# A nanobody against an IPT/TIG domain protein

The binder covered a highly charged surface of an IPT/TIG domain-containing protein from Rubrobacteraceae, made up of a short helix, neighboring strands and a loop.

Target sequence: MSRRRRRRGPGSAKGRNRGGPRRRILITSASPTGEVKGPGTTIQAFVEAMDGSYLSRHDIDVYLDGQDMRFSYGRSSGRLTCSTGSLSSGTHTVEVEAYTEDDNGNSKTGRKRWTFMIKK

Starting nanobody: ELQLVESGGGLVQAGGSLTVSCAASGDISVLTKMGWSRQAPGKERELVAEIYRNGDIYYADTVKGRFTISRDNAKNTLYLQMNSLKPEDTAMYYCAAKEKRGDSFPTVHWGQGTQVTVSG

Predicted starting complex, target first:
Amino acid sequence: MSRRRRRRGPGSAKGRNRGGPRRRILITSASPTGEVKGPGTTIQAFVEAMDGSYLSRHDIDVYLDGQDMRFSYGRSSGRLTCSTGSLSSGTHTVEVEAYTEDDNGNSKTGRKRWTFMIKK
Amino acid sequence: ELQLVESGGGLVQAGGSLTVSCAASGDISVLTKMGWSRQAPGKERELVAEIYRNGDIYYADTVKGRFTISRDNAKNTLYLQMNSLKPEDTAMYYCAAKEKRGDSFPTVHWGQGTQVTVSG
């Protein structure tokens, strides 16, 4: 196993994904999406590569209002959970991103952004 | 390009302690997160610990209570203090960092690793 990740050449950053749908990472069942009676919530989603490969926790990032969030991820289940702690009243924006590469340097990507509202 | 260089690995007796360091060539305060992974011969690389930009920390269950991740933003250096070392902790230890730029997917940077060997 290489001790250093191989860097992908400039071609992998072309701005067009030639791998089609099977190089997508799907982010589904995102919650919450509506009003939540505070003080906080648990963010949930499923994050799964379309090609059936497993993702690792370091392939995934969760942001809440632009801030990096610690989360749990079940590799076999694809289930992501993120406890927010106490939040201010109002609208909050969640973003989940996933990125990895296959042995040929082709990227597998997914991104989903959604909102929920805290009512106190 | 951000460069990461690990140091401080070596041979240590079981029950002993060792600190590994990761020197970065750039400002680590702007990175989404940094962390340590390890890989033993014949095993998959596993995440050991991460520190998020806001200071939140993750540890793998196998190292909780024995390992401490920390960083010094002024010196652009990440640390892993390893106490109560076991033969099972023998591995190549890799530093990693994630860099987020706007709406692009994060870039992951890896060092070349430092060997930790625990005897006895």

All structures and effects on binding were computational judgments, not measurements. Residues are numbered sequentially along each chain, without an antibody scheme.

Initially, the binder's CDR2 and framework met target Arg57 and His58 in the helix, and CDR2 also reached loop residues Asp68 to Arg70. On the strands, target Asp61 paired with binder Lys33 (CDR1) and Lys98 (CDR3), while more of CDR3 lay across target Tyr63, Glu97 and Arg111. Each step was compared with the baseline, the best design up to that point.

Step 1. Y58F+S104T was neutral by the score, and the baseline stood. In CDR2, Phe58 rested against target Arg57 as tyrosine had, suggesting that the hydroxyl was dispensable. In CDR3, Thr104, like serine, only grazed target Glu97 and Arg111.

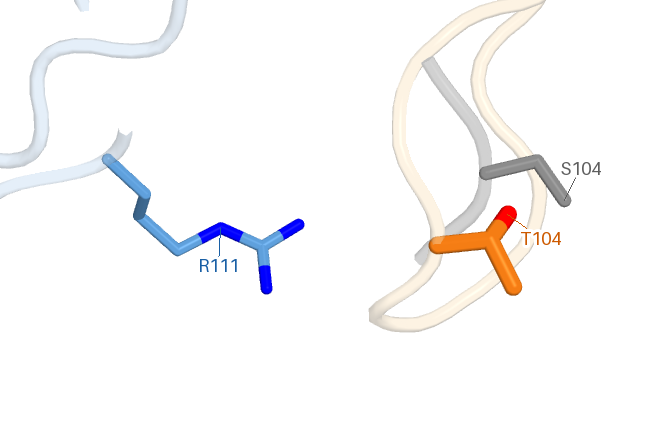
S104T near target Arg111, with the old side chain gray, the new one orange and the target blue. Each close-up shows one of several predicted models, with close polar atoms joined by dashes; the discussion ignores those that don't recur across predictions.

Step 2. K33R+F105L+V108I outperformed the start in silico and became the baseline. Arg33 kept the salt bridge to target Asp61, hydrogen-bonded to the backbone of Arg57 and Ile60, and lay against Phe71, as suits a broad, donor-rich guanidinium group. In CDR3, Leu105 covered less of the strands than phenylalanine had, while Ile108 newly reached target His58. Binder Arg53 lost its salt bridge to target Asp68. No single mutation could be credited.

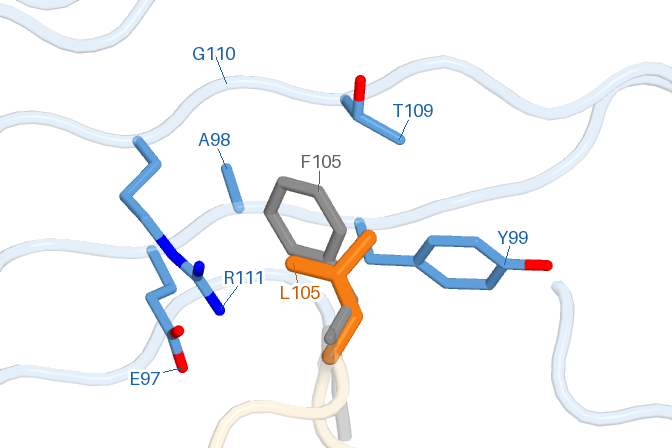
F105L beside target Glu97, Tyr99, Thr109 and Arg111.

Step 3. R33F+S104N+I108F was strongly disfavored by the calculation, which found no reliable placement for the binder. Phenylalanine could supply neither the charge nor the side-chain hydrogen bonds of Arg33, a plausible cause, although the CDR3 mutations may have contributed.

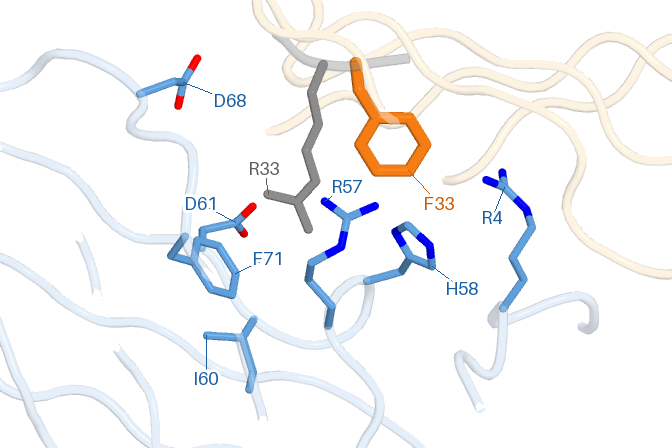
R33F among target Arg57, Ile60, Asp61 and Phe71.

Step 4. K100I+P106R+H109D was far inferior by the score, and its docking was uncertain. Within CDR3, Lys100 had paired with target Glu97, Pro106 had sat against target Asp61 and Glu97, and His109 had made no lasting contact. A lost charge pair or crowding at 106 could have been responsible.

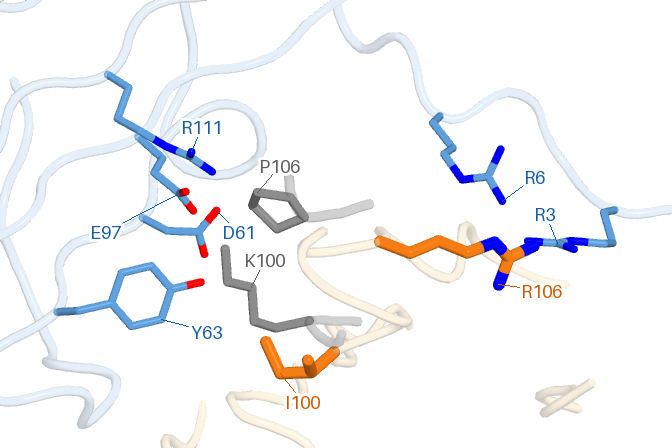
K100I+P106R overlaid on the earlier pose, near target Asp61, Tyr63 and Glu97.

Step 5. P106S alone was favored by the calculation and carried forward. Where proline had simply touched the strands, Ser106 made a backbone hydrogen bond to target Glu97. Binder Leu105 gained contact with target Glu97 and Arg111, and binder Thr107 with target Tyr99. Proline lacks an amide hydrogen and restricts the backbone, so replacing it probably let CDR3 settle more closely.

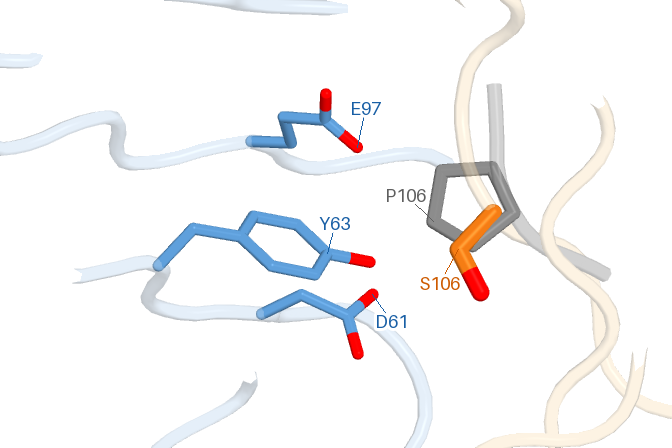
P106S with target Asp61, Tyr63 and Glu97.

Step 6. Y52T+S106M+T107V underperformed badly in silico, yielding no dependable complex. Tyr52 in CDR2 had hydrogen-bonded to target Arg57 and leaned on Met69 and Arg70, a span probably beyond threonine. Methionine's bulk at 106 was another possible cause, and the effect of Val107 could not be separated.

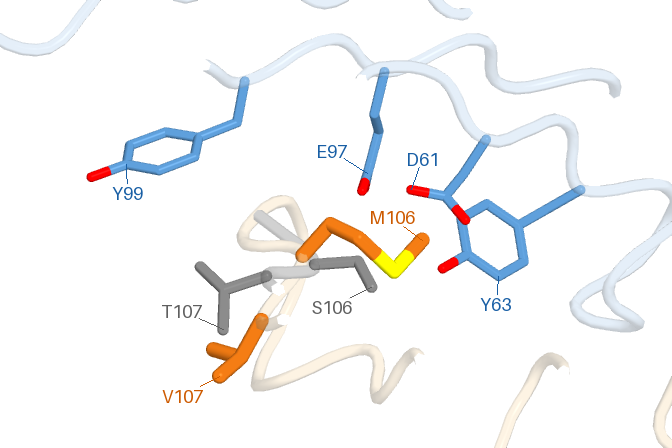
S106M+T107V overlaid on the earlier pose, near target Tyr63, Glu97 and Tyr99.

Step 7. R33K+D56L+Y58F proved far inferior by the score. Lys33 retained arginine's polar partners but touched target His58 instead of Phe71, while Leu56 and Phe58 in CDR2 still met target Arg70 and Arg57. Binder Tyr52 lost target Arg57 and Met69, and binder Thr32 lost target Asp68. These losses may have outweighed new hydrogen bonds elsewhere, but the contacts did not fully explain so large a decline.

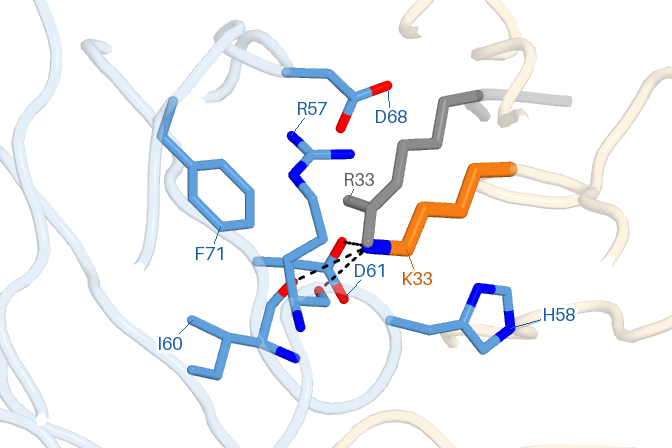
R33K beside target His58, Asp61 and Phe71.

Step 8. With E50S+S106K, the design was heavily disfavored by the calculation and could not be placed reliably. Glu50 in CDR2 had formed a salt bridge with target Arg57, which serine could not replace. Lys106 may also have been too long for its site, despite the acidic target residues nearby.

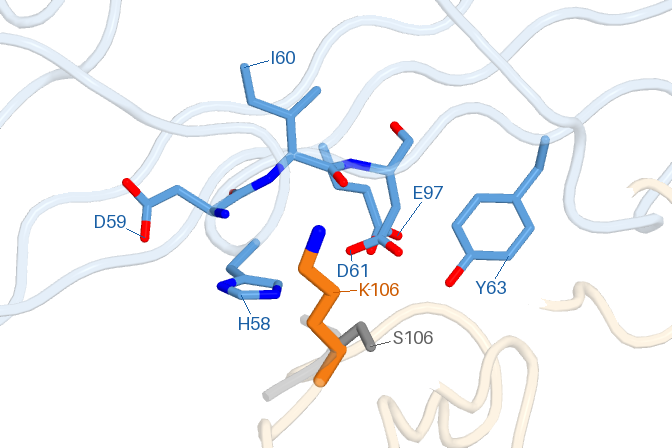
S106K overlaid on the earlier pose, near target Asp61, Tyr63 and Glu97.

Step 9. K100V by itself greatly underperformed in silico, leaving the binding mode unresolved. Lys100 had lain along target Tyr63 and paired with Glu97. Its reach and charge apparently mattered more than any repulsion from nearby target Arg111, and short, branched valine offered neither.

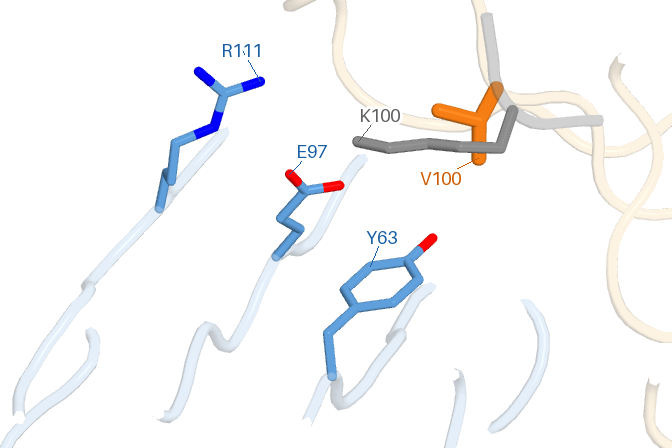
K100V with target Tyr63, Glu97 and Arg111.

Step 10. T32R+E50Q+L105V was markedly inferior by the score, with no trustworthy structure. The mutations enlarged a CDR1 residue resting on target Asp68, neutralized the partner of target Arg57 and shortened a CDR3 side chain covering the strands. Any of these could have hurt.

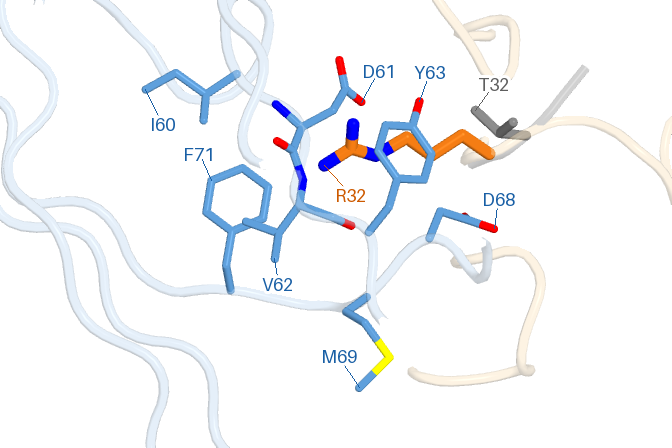
T32R overlaid on the earlier pose, near target Asp61, Tyr63 and Asp68.

Step 11. Y52W+I108E was strongly disfavored by the calculation. Trp52 spread over the target loop from Asp68 to Phe71 and bonded to the Met69 backbone, but gave up tyrosine's hydrogen bond to Arg57. Glu108 exchanged nonpolar contact with target His58 for a hydrogen bond. The lost Arg57 bond or partial burial of a carboxylate may have been costly; the contacts left the cause open.

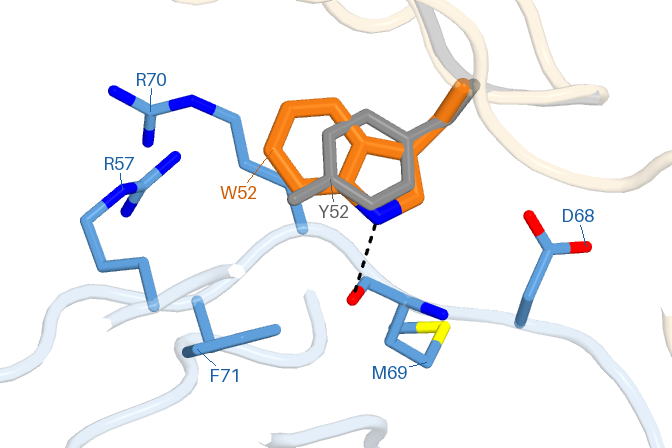
Y52W beside target Arg57 and Asp68 to Phe71.

Step 12. T32R, now alone, underperformed by a wide margin in silico and gave no credible docking. Although target Asp68 offered an opposite charge, arginine probably did not fit where the compact threonine had sat. This mutation could have sufficed for the result of step 10.

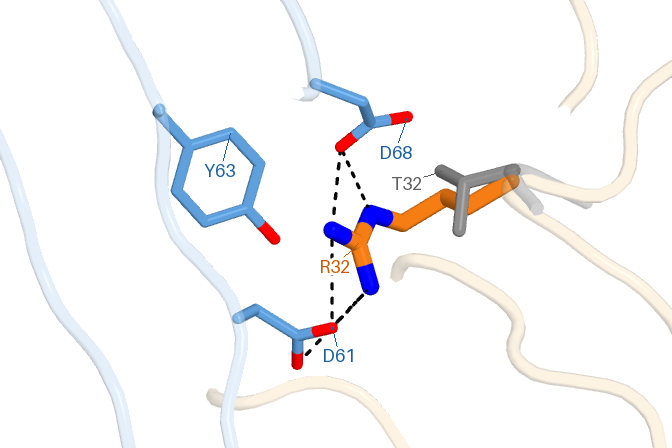
T32R with target Asp61, Tyr63 and Asp68.

Step 13. T32L+K100R+D103G was far inferior by the score, and the binder's position was uncertain. Glycine removed the salt bridge from Asp103 in CDR3 to target Arg111, leucine added bulk at 32, and arginine kept the charge at 100 in a different shape. Their individual effects remained unknown.

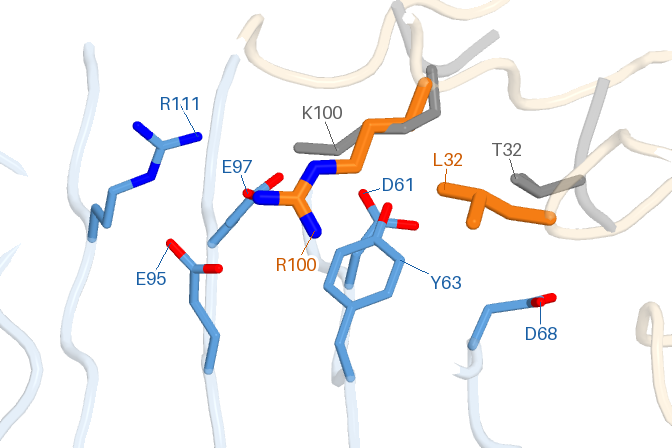
K100R+T32L overlaid on the earlier pose, near target Tyr63, Asp68 and Glu97.

Step 14. K98R+T107I was superior by the score and became the baseline. Arg98 preserved lysine's bonds to target Asp61 and the His58 backbone while adding close packing against Asp61. Ile107 met target Arg4 and Arg5, whereas threonine had touched Tyr99. Binder Lys100 gained a salt bridge to target Glu95, and binder Arg33 and Arg53 gained backbone hydrogen bonds to target Asp68. In exchange, binder Asp103 lost its salt bridge to target Arg111, and binder Leu105 left target Tyr99 and Thr109. Fuller engagement of the acidic residues may explain the gain, though neither mutation was isolated.

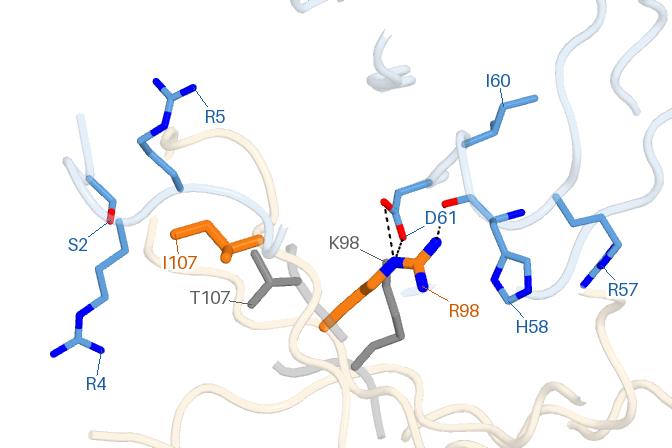
K98R+T107I with target Arg4, Arg5, His58 and Asp61.

Step 15. D103E performed on a par with the baseline in silico and was not kept. Both acids made a backbone hydrogen bond to target Arg111 and a salt bridge with Arg113. The longer glutamate also lay against Arg113, without evident benefit.

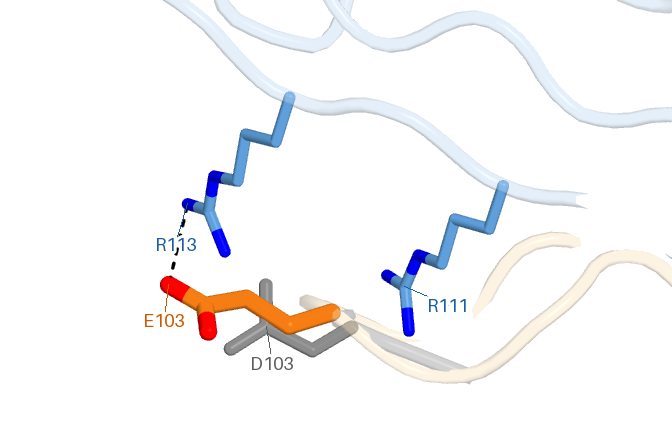
D103E beside target Arg111 and Arg113.

Step 16. R33G+K100V+S104L was heavily disfavored by the calculation, and no convincing complex emerged. It removed charged partners of target Asp61, Glu95 and Glu97, and enlarged the peripheral Ser104. K100V had been damaging alone, so little could be inferred about the other mutations.

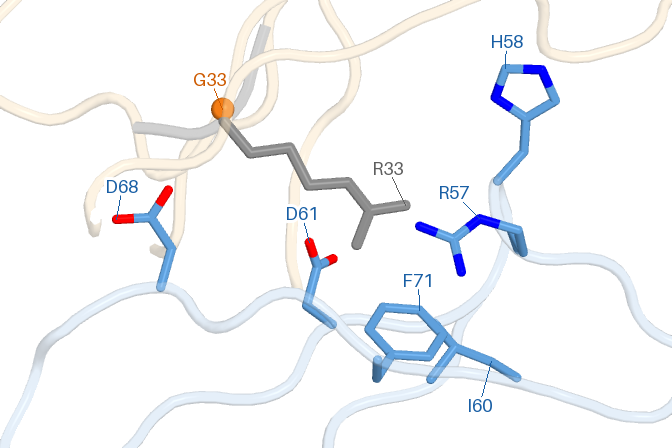
R33G overlaid on the earlier pose, near target Asp61, Asp68 and Phe71.

The best design was that of step 14, carrying K33R+K98R+F105L+P106S+T107I+V108I. It far outperformed the start in silico, and its interface was predicted with confidence.

Final sequence: ELQLVESGGGLVQAGGSLTVSCAASGDISVLTRMGWSRQAPGKERELVAEIYRNGDIYYADTVKGRFTISRDNAKNTLYLQMNSLKPEDTAMYYCAAREKRGDSLSIIHWGQGTQVTVSG

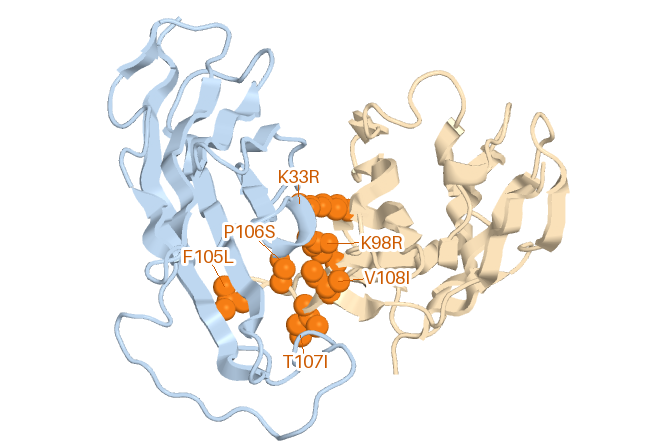
The final complex, with the target pale blue, the binder pale orange and side chains that differ from the start as orange spheres.

For this target, the predictions favored long, basic side chains facing the acidic strands: arginines at binder positions 33 and 98 for target Asp61, and lysine at 100 for target Tyr63, Glu95 and Glu97. The target's arginines were met by acids, with binder Glu50 at Arg57 and either aspartate or glutamate at 103 beside Arg113. Binder Tyr52 linked the target's helix and loop, either aromatic ring served at 58, and aliphatic residues were retained at 105, 107 and 108. Small polar residues were preferred at 32 and 106.

Single mutations gave the clearest support for binder Thr32, Lys100 and Ser106, and argued against arginine at 32 and valine at 100. Combined mutations suggested, less firmly, avoiding long side chains at 106, an acid at 108, and replacement of Arg33, Glu50 or Tyr52. Overall, the predictions favored complementary charge where the side chain also appeared to fit.